# Substitutions in a 63-residue minibinder against the SbsA Ig-like domain-containing protein

The target is the SbsA Ig-like domain-containing protein from Myxococcia.

Target sequence: MKNKAIALSLLSLLSLAPACGEVAIDNPAENLLKVIRVYPALASAEAQPDVLPVIVFSAEVECANGSTNANNTTILLRAGAADGSPVEIAVNHPTVKDAQGQDQVTREAVLLQPTQNLTRGQQYWIVIAKTLTGKLDGEPTRELGSEIQSWFQVEEN

Starting binder sequence: MKYRLTAETISESDLESLEYYENIKSLKPGEGFLAEYTDENGDVYDLLYFRFDDKIERFRFKQ

Backbone model:
């Protein structure tokens, strides 16, 4: 079985939503970029100091692989608050094994890799810029549209 | 090809019946595994399993 295909979804079901009734039917709801899952989960307090946060999106996202905070303006880690001190990270797509043991890059997911272990007892904020765009079925999505903030705390002990 | 993302938490009992159970069970937090599934209609899906803390989630992408 091939496992390399990146499934793309362009579905007009959301064009039936009343909230999109005045918008042209060129699939506005289906081309939205959405955050599907954030790890560690919002408000968790059991993260390990060596945690690598993961974000899963509804579409492929471009990230500045290996870039530090100085070069990455769309997906950030902050200490203490959403506008807190920047944490030095690299932002990459996770690589996973498939059923044949081959490495596959998961472009719908983003891995945040702090350059140093996080501080015990400290709160950290994942901040995703409203301007982030993705790619769905070969075409750009609309922007995320609102800033997404999620936080977690590293365990005390 | 149309693409539809779904996400679901997989119960331990359902996980034990999966073809790639050992690959998925061995995931550490922040790790993932990618498999394929073809349904009865011949539609092919990518199944991405990810370990988050104490649970495994499955994301399904139609190819």
């Amino acid at each position: 079985m091939k496992n390399k295909a990146i499934a793309l979804s362009l579905l007009s079901l959301l064009s039936l939503a009343p909230a999109c009734g005045e918008v042209a039917i060129d699939n506005p709801a289906e081309n939205l970029l959405k955050v599907i899952r954030v790890y560690p989960a919002l408000a968790s307090a059991e993260a390990q100091p060596d945690v690598l946060p993961v974000i899963v999106f509804s579409a492929e996202v471009e990230c500045a692989n290996g870039s530090t905070n100085a070069n990455n303006t769309t997906i950030l880690l902050r200490a203490g608050a959403a506008d807190g001190s920047p944490v030095e990270i690299a932002v990459n797509h996770p690589t996973v094994k498939d059923a044949q043991g081959q490495d596959q890059v998961t472009r719908e997911a983003v891995l945040l890799q702090p350059t140093q272990n996080l501080t015990r007892g400290q709160q950290y904020w994942i901040v995703i810029a409203k301007t982030l765009t993705g790619k769905l079925d070969g075409e750009p999505t609309r922007e995320l549209g609102s800033e997404i903030q999620s936080w977690f705390q590293v365990e005390e002990n | 090809m149309k693409y539809r993302l779904t996400a679901e938490t997989i119960s331990e009992s359902d996980l034990e019946s999966l073809e790639y159970y050992e690959n998925i069970k061995s995931l550490k937090p922040g790790e993932g595994f990618l498999a394929e599934y073809t349904d009865e209609n011949g539609d092919v899906y990518d199944l991405l399993y990810f370990r988050f803390d104490d649970k495994i989630e499955r994301f399904r992408f139609k190819q």

All structures described here, and every gain, loss or absence of change in binding, are computational estimates, not measurements. "The baseline" means the best design so far, beginning with the starting binder.

## 1. p.Phe50Gln

With p.Phe50Gln, the overall complex seems more loosely bound than the baseline, which is therefore kept. Phe50 lies in the binder's third strand, where its ring packs against Val54 and Pro94 of the target. Gln50 is not placed with any confidence in the model, so no replacement contact can be claimed. A polar amide is probably a poor substitute for an aromatic ring against two apolar residues.

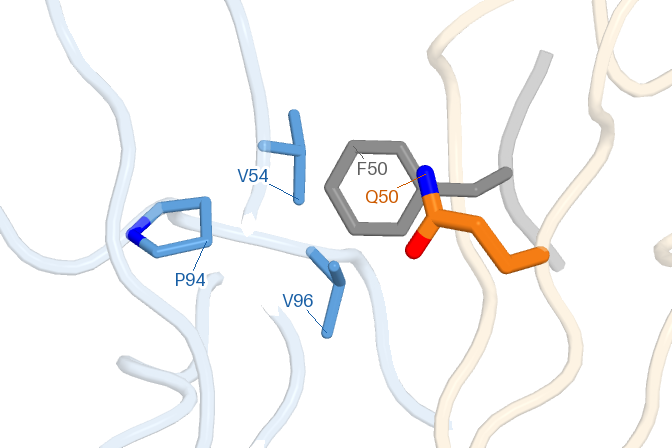
Close-up of p.Phe50Gln, with the old side chain in gray, the new one in orange and the target's Val54, Pro94 and Val96 in blue. In every panel, a dashed line is a polar contact in that particular model; some don't hold up in repeat predictions, and the text doesn't count them.

## 2. p.Pro29Val

In terms of binding the target, p.Pro29Val presumably makes the binder on par with the baseline, which stays unchanged. Residue 29 sits in a binder loop at the margin of the interface. Pro29 only grazes the target's Tyr39, and Val29 does the same, although the modelled pose shifts somewhat. One small apolar side chain replaces another, and with so little contact at stake, a neutral result is unsurprising.

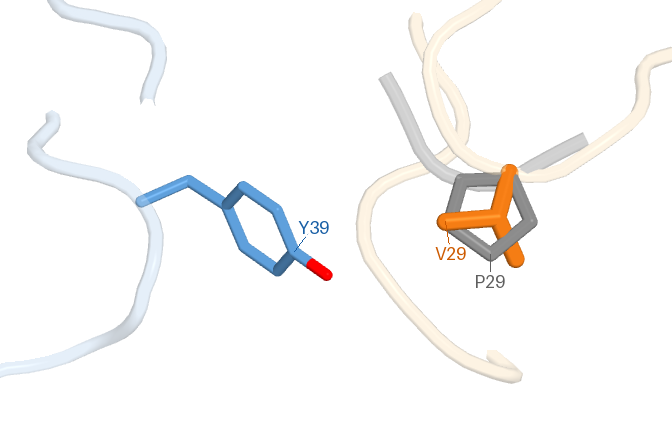
Close-up of p.Pro29Val, with the target's Tyr39.

## 3. p.Phe61Met

Seemingly, the p.Phe61Met variant's affinity for the target is higher than that of the baseline, and it becomes the new baseline. In the fourth strand, Phe61 packs on the target's Glu108, whereas Met61 makes only slight contact with it. The pose shifts, and Leu5 of the binder now packs on Glu108 and pairs backbone to backbone with the target's Ser58. Leu48 gives up its packing on Thr106. The gain may come from this rearrangement around Leu5, since Met61 itself contacts less than Phe61 did.

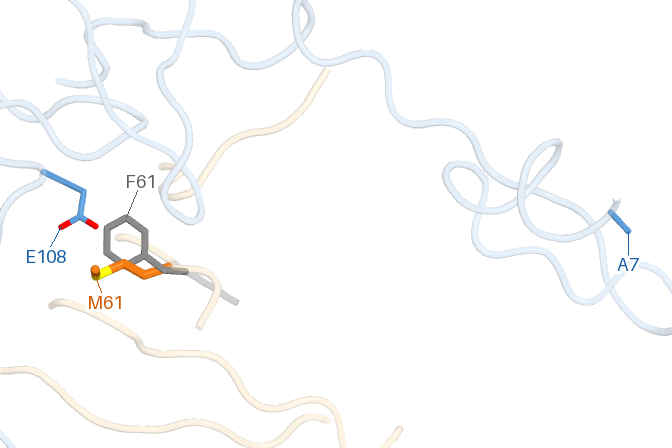
Close-up of p.Phe61Met, with the target's Ala7 and Glu108.

## 4. p.Phe52Val

The p.Phe52Val substitution, when compared with the baseline, is predicted to produce far looser binding, and it is not carried forward. Phe52, in the third strand, packs on three target residues: Arg37, Tyr39 and Val54. Val52 has no reliably modelled position. Valine is apolar too, so the likely problem is size: it is too small to cover the surface that the phenylalanine ring spans.

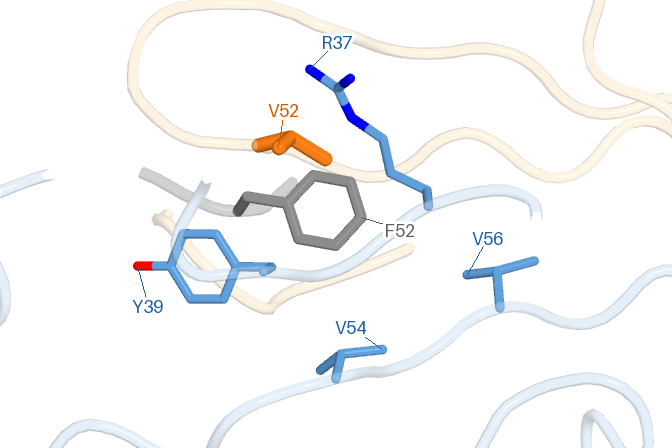
Close-up of p.Phe52Val, with the target's Arg37, Tyr39, Val54 and Val56.

## 5. p.Tyr3Glu/p.Phe33Val

Engagement of the target by the p.Tyr3Glu/p.Phe33Val variant is predicted to have waned severely, and the baseline stands. Tyr3, in the first strand, packs on the target's Lys34 and Ser58. Phe33, in the second, packs on Lys97, Asp98 and Ala99. Neither Glu3 nor Val33 is confidently placed. Losing two aromatic side chains at once probably strips away much of the packing, but the pair does not show which loss matters more.

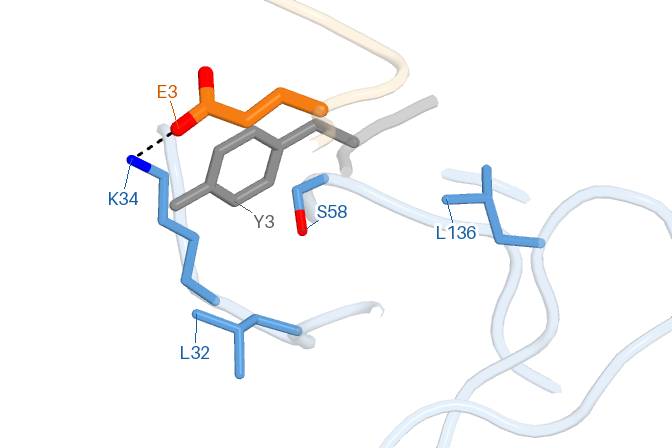
Close-up of p.Tyr3Glu, with the target's Leu32, Lys34, Ser58 and Leu136.

## 6. p.Leu5Trp

With p.Leu5Trp, the overall complex seems much more loosely bound, so the baseline is retained. Leu5, in the first strand, packs on Ile36, Val56, Ser58 and Glu108 of the target, and its backbone hydrogen-bonds with that of Ser58. Trp5 keeps only Glu108, packing on it and hydrogen-bonding to it. The large indole is probably too bulky for the space leucine fills, and the new hydrogen bond does not appear to make up for the lost contacts.

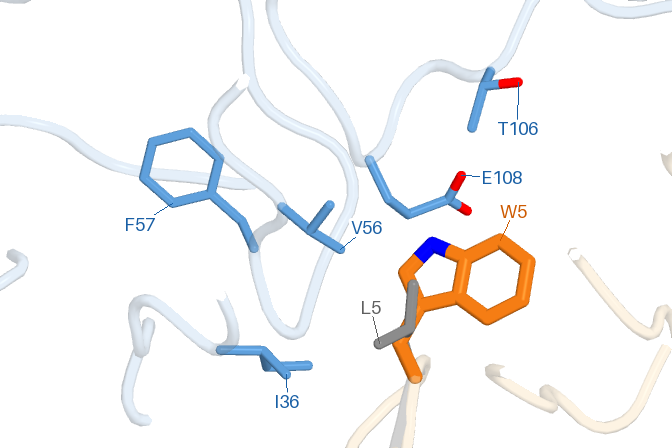
Close-up of p.Leu5Trp, the old binder laid onto the new pose, with the target's Ile36, Val56, Phe57, Thr106 and Glu108.

## 7. p.Thr6Tyr/p.Met61Tyr

In terms of binding the target, p.Thr6Tyr/p.Met61Tyr presumably makes the binder superior to the baseline, and both substitutions are carried forward. Thr6, in the first strand, has no steady target contact, and Tyr6 does little more than brush Ile36. The clearer change is in the fourth strand, where Met61 barely reached Glu108 but Tyr61 packs on it and hydrogen-bonds to it. Leu5 loses its packing on Val56. Tyrosine's hydroxyl plausibly suits the acidic Glu108, though the two substitutions were not separated.

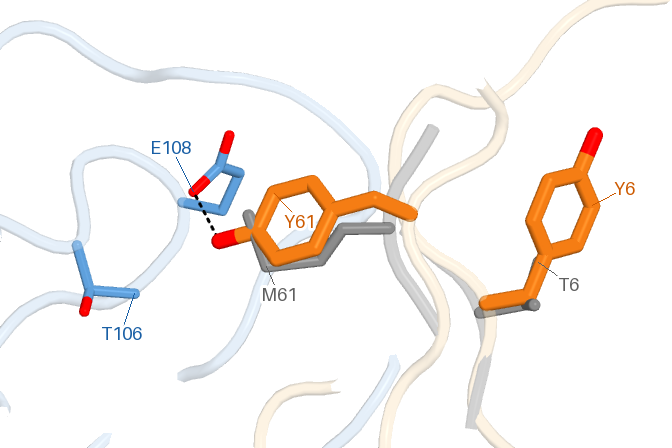
Close-up of p.Thr6Tyr/p.Met61Tyr, with the target's Thr106 and Glu108.

## 8. p.Lys62Ser

Seemingly, the p.Lys62Ser variant's affinity for the target is about the same as that of the baseline, which remains in place. Residue 62, near the end of the fourth strand, has no steady target contact as either lysine or serine. Elsewhere, Arg4 of the binder gains packing on Glu108, while Leu5 loses its packing on Ser58 and Gly32 its backbone pairing with Lys97. Removing a charge that engages nothing steadily probably costs little.

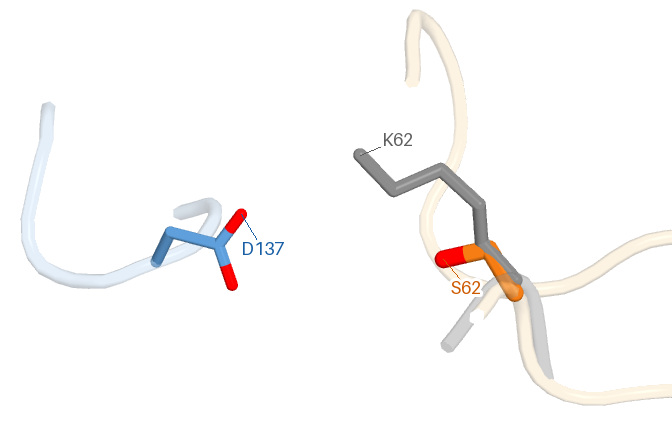
Close-up of p.Lys62Ser, with the target's Asp137.

## 9. p.Tyr20His/p.Phe52Tyr

The p.Tyr20His/p.Phe52Tyr pair, when compared with the baseline, is predicted to produce far looser binding and is not adopted. Tyr20, in a loop, packs on the target's Ala99. Phe52 packs on Arg37, Tyr39 and Val54. Neither His20 nor Tyr52 has a dependable modelled position. Tyr52 keeps an aromatic ring but adds a polar hydroxyl, which may sit poorly beside Val54. Because Tyr20 changed as well, the blame cannot be assigned.

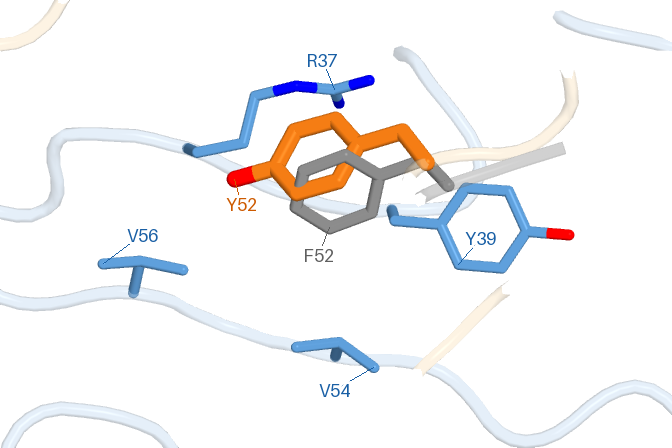
Close-up of p.Phe52Tyr, the variant laid onto the earlier design's pose, with the target's Arg37, Tyr39, Val54 and Val56.

## 10. p.Phe59Trp

Engagement of the target by the p.Phe59Trp variant is predicted to have waned markedly, leaving the baseline as it was. Phe59, in the fourth strand, packs on Ile36, Arg37 and Val56 of the target. Trp59 cannot be placed confidently. Tryptophan is also aromatic and largely apolar, so its greater size is the likelier difficulty.

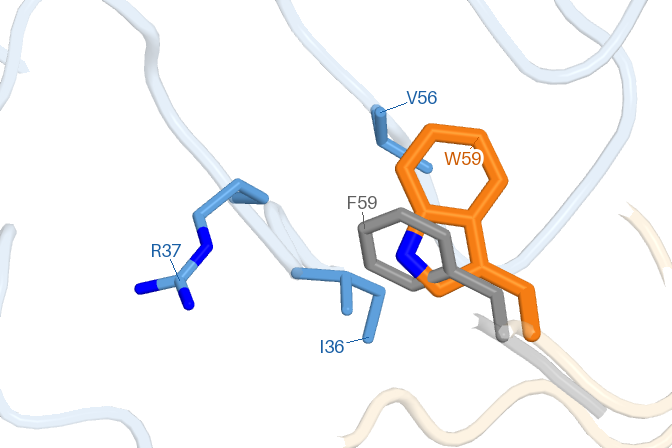
Close-up of p.Phe59Trp, with the target's Ile36, Arg37 and Val56.

## 11. p.Lys2Tyr

With p.Lys2Tyr, the overall complex seems more loosely bound, and the baseline is kept. Lys2, in the loop that opens the chain, packs on the target's Asp26 and forms a salt bridge with it, while its backbone hydrogen-bonds with that of Glu30. Tyr2 retains none of these contacts and packs on Glu30 instead. An uncharged ring cannot replace the salt bridge to Asp26, which may account for the loss.

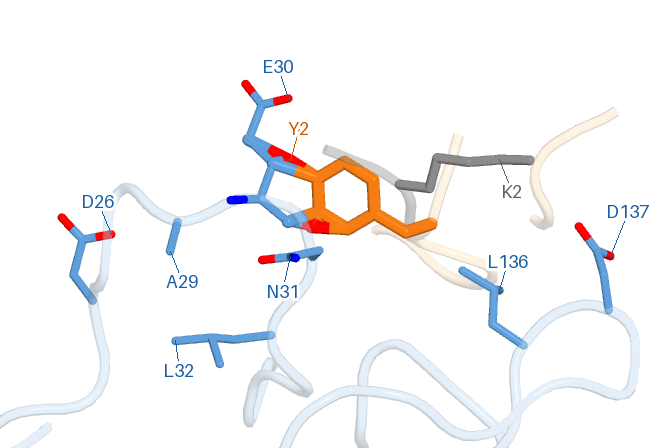
Close-up of p.Lys2Tyr, with the target's Asp26, Ala29, Glu30, Asn31, Leu32, Leu136 and Asp137.

## 12. p.Leu5Phe/p.Leu34Ile

In terms of binding the target, p.Leu5Phe/p.Leu34Ile presumably makes the binder far inferior to the baseline, which is retained. Phe5 packs on Ile36, Val56 and Ser58, but loses Leu5's packing on Glu108 and its backbone pairing with Ser58. In the second strand, Ile34 keeps its packing on Asp98 and Gln104 and adds Val96, yet of Leu34's two backbone hydrogen bonds it keeps the one to Lys97 and loses the one to Ala99. Tyr3 gains Leu136, while Phe52 loses Arg37, Phe59 loses Ile36 and Tyr61 loses its hydrogen bond to Glu108. The larger ring at position 5 may disturb the strand pairing, but the two effects are not separated.

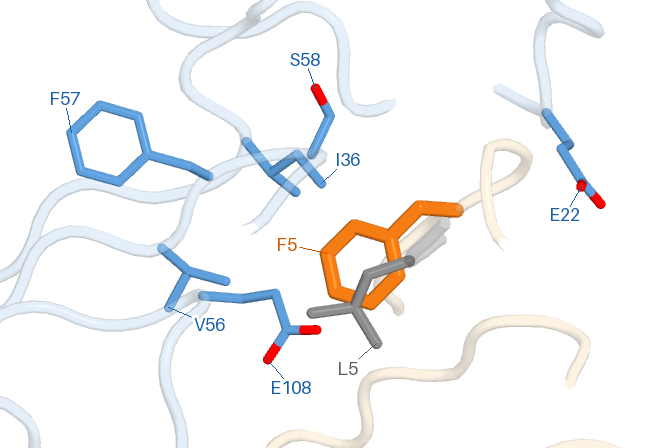
Close-up of p.Leu5Phe, with the target's Glu22, Ile36, Val56, Phe57, Ser58 and Glu108.

## 13. p.Lys2Glu

Seemingly, the p.Lys2Glu variant's affinity for the target is about the same as that of the baseline, which does not change. The substitution reverses the charge at position 2, removing the contacts with Asp26 and Glu30 and leaving Glu2 near the target's Asp137, a like charge. Meanwhile, Lys62 of the binder gains a salt bridge with Asp137 and Arg4 packs on Glu108, while Leu5 loses Ser58. The new Lys62 bridge may offset the one given up at position 2.

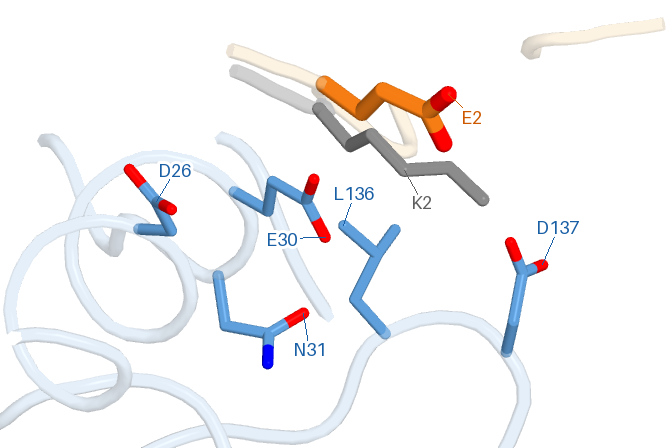
Close-up of p.Lys2Glu, with the target's Asp26, Glu30, Asn31, Leu136 and Asp137.

## 14. p.Ala7Gly

The p.Ala7Gly substitution, when compared with the baseline, is predicted to produce far looser binding, and it is dropped. Residue 7, in the first strand, makes only marginal contact with the target's Ile36 as either alanine or glycine. The pose shifts, however: Leu5 loses its backbone pairing with Ser58 and its packing on Glu108, and Gly32 loses its backbone pairing with Lys97. Leu48 regains Thr106. Glycine's greater flexibility may unsettle the strand that presents Leu5.

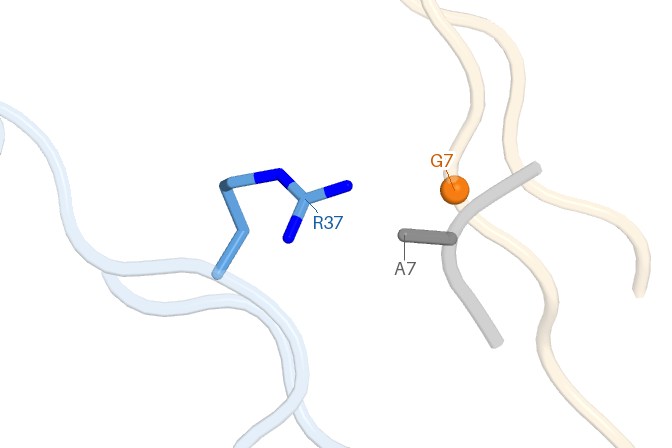
Close-up of p.Ala7Gly, the old binder laid onto the new pose, with the target's Arg37.

## 15. p.Lys62Ala

Engagement of the target by the p.Lys62Ala variant is predicted to have persisted essentially unchanged, and the baseline stays. As with serine at this position, neither the old nor the new side chain holds a steady target contact. Arg4 gains packing on Glu108, whereas Leu5 loses Ile36 and Ser58, and Asp53 loses its hydrogen bond to Tyr39. Those losses might suggest weaker binding, and the contacts do not explain why none is predicted.

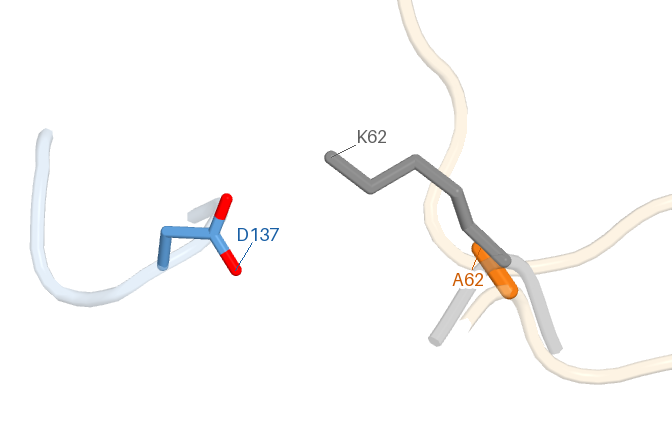
Close-up of p.Lys62Ala, with the target's Asp137.

## 16. p.Arg4Tyr

With p.Arg4Tyr, the overall complex seems far more tightly bound, and this variant becomes the baseline. Arg4, in the first strand, forms a salt bridge with Glu108, packs on Leu136 and pairs through its backbone with Ser58. Tyr4 exchanges these for packing on Ile36 and Ser58. As the pose shifts, Lys2 takes up a salt bridge with Glu108, Met1 packs on Asp137 and Leu48 packs on Thr106, while Leu5 loses its contacts with Ile36 and Ser58. An aromatic ring probably suits the apolar Ile36 better than arginine does, and Lys2 still supplies a positive charge for Glu108.

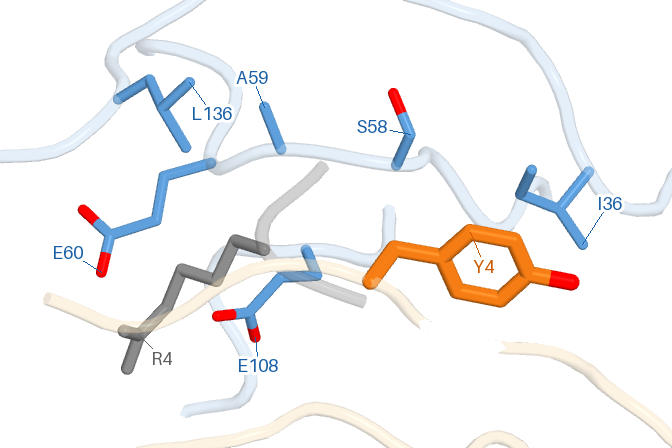
Close-up of p.Arg4Tyr, with the target's Ile36, Ser58, Ala59, Glu60, Glu108 and Leu136.

## 17. p.Lys2Arg/p.Pro29Lys

In terms of binding the target, p.Lys2Arg/p.Pro29Lys presumably makes the binder far inferior to the baseline, which is kept. Arg2 preserves the salt bridge with Glu108 but not Lys2's packing on it. Lys29 gains a salt bridge with the target's Asp50 and a side-chain hydrogen bond to that residue's backbone, where Pro29 merely grazed Tyr39. Phe50 of the binder loses Val56. These contacts do not account for so large a drop, and neither substitution can be singled out.

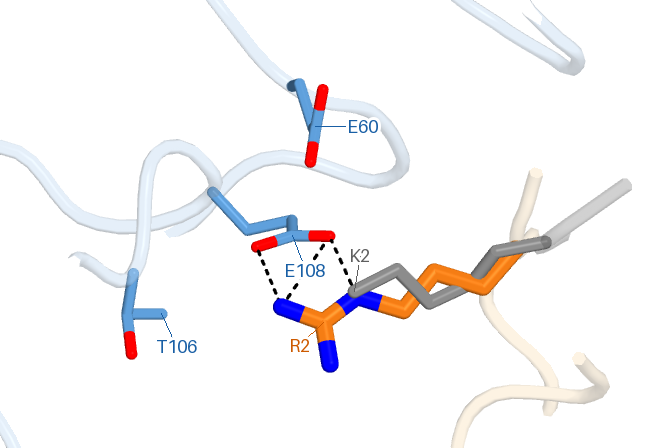
Close-up of p.Lys2Arg, with the target's Glu60, Thr106 and Glu108.

## 18. p.Gly32Trp/p.Tyr61His

Seemingly, the p.Gly32Trp/p.Tyr61His variant's affinity for the target is far lower than that of the baseline, which is unchanged. Gly32, in the second strand, lies close to Val96 and Lys97 with little contact. Tyr61 packs on Glu108, and its side chain hydrogen-bonds to the backbone of the target's Phe57. Neither Trp32 nor His61 is modelled with confidence. A bulky indole where there was no side chain may crowd the interface, although the loss of Tyr61 could contribute equally.

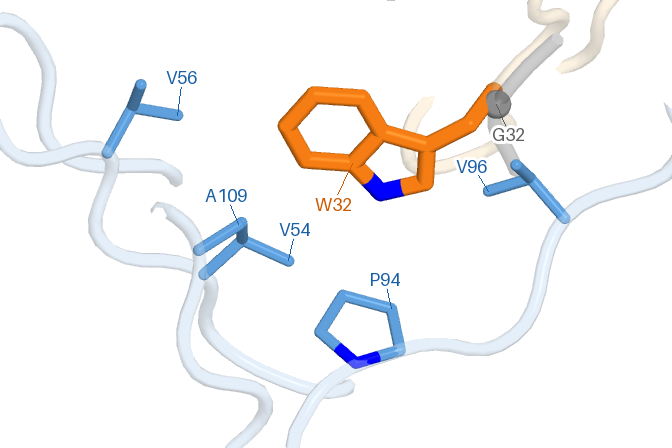
Close-up of p.Gly32Trp, with the target's Val54, Val56, Pro94, Val96 and Ala109.

## 19. p.Lys2Pro/p.Asp53Asn

The p.Lys2Pro/p.Asp53Asn pair, when compared with the baseline, is predicted to produce far looser binding and is not carried forward. Pro2 only skims Glu108 and Leu136, and the salt bridge with Glu108 is gone. Asp53, in a loop, barely met Tyr39, whereas Asn53 packs on Val51 and hydrogen-bonds through its side chain to the backbone of Leu52. The pose shifts: Tyr3 gains Leu136 and Leu48 exchanges Thr106 for Val96, but Phe50 loses Val56 and Ala109, and Lys55 comes near the like-charged Arg37. Proline's lack of charge probably contributes, though the pair leaves its share unknown.

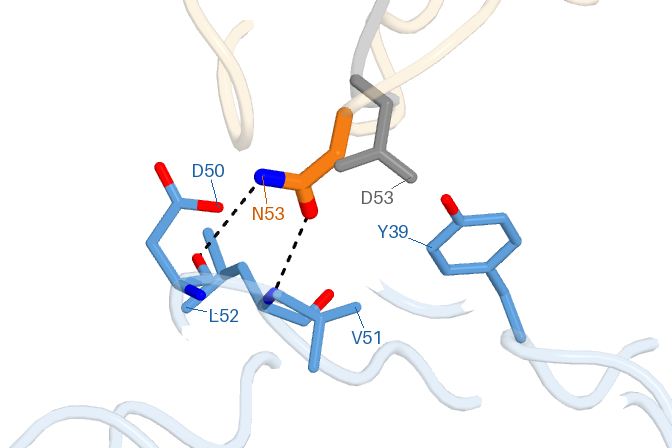
Close-up of p.Asp53Asn, the old binder laid onto the new pose, with the target's Tyr39, Asp50, Val51 and Leu52.

## Best design overall

The best design is the p.Arg4Tyr variant, which also carries Tyr6 and Tyr61. It is predicted to bind far more tightly than the starting binder.

Final binder sequence: MKYYLYAETISESDLESLEYYENIKSLKPGEGFLAEYTDENGDVYDLLYFRFDDKIERFRYKQ

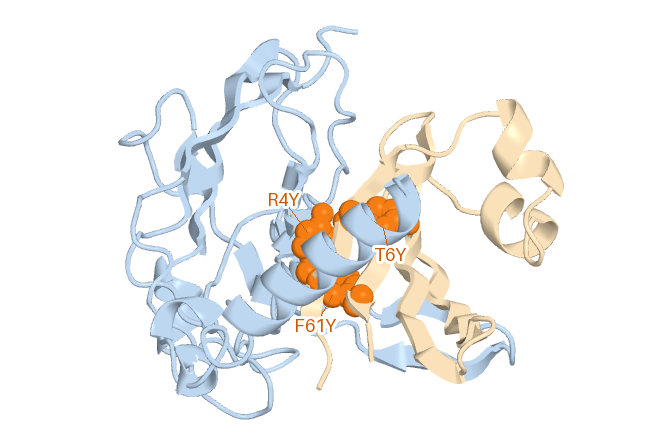
The whole final complex, with the target in pale blue, the binder in pale orange and the side chains that differ from the start as orange spheres.

## What this target wants from a binder

The predictions favor an aromatic core on the third and fourth strands. Phe50, Phe52 and Phe59 cover an apolar patch that includes the target's Ile36, Val54, Val56 and Pro94. Polar glutamine at 50, small valine at 52 and larger tryptophan at 59 are each predicted to weaken binding on their own, so phenylalanine is the safest choice at all three. Tyrosine at 52 is also best avoided, though it was tried only alongside p.Tyr20His.

On the first strand, tyrosine at position 4, facing Ile36 and Ser58, has the clearest support, with a large predicted gain by itself. Position 5 favors leucine: tryptophan alone is much worse, and phenylalanine fares badly in a pair. Alanine at 7 should stay, even though it hardly touches the target.

Near Glu108, position 61 does not need phenylalanine. Methionine is predicted to do better, and tyrosine, which can also hydrogen-bond, better still, although it arrived together with Tyr6. A lysine at position 2 can pair with the target's acidic residues, but the evidence is mixed: glutamate was neutral before Tyr4 was present, and the arginine and proline variants each carried a second change.

Phe33 and Tyr20 pack around Ala99 and are sensible to keep, but neither was tested alone. Position 62 tolerates serine or alanine, and position 29 tolerates valine, so changes there promise little. Above all, a new hydrogen bond or salt bridge should not be bought at the expense of apolar packing.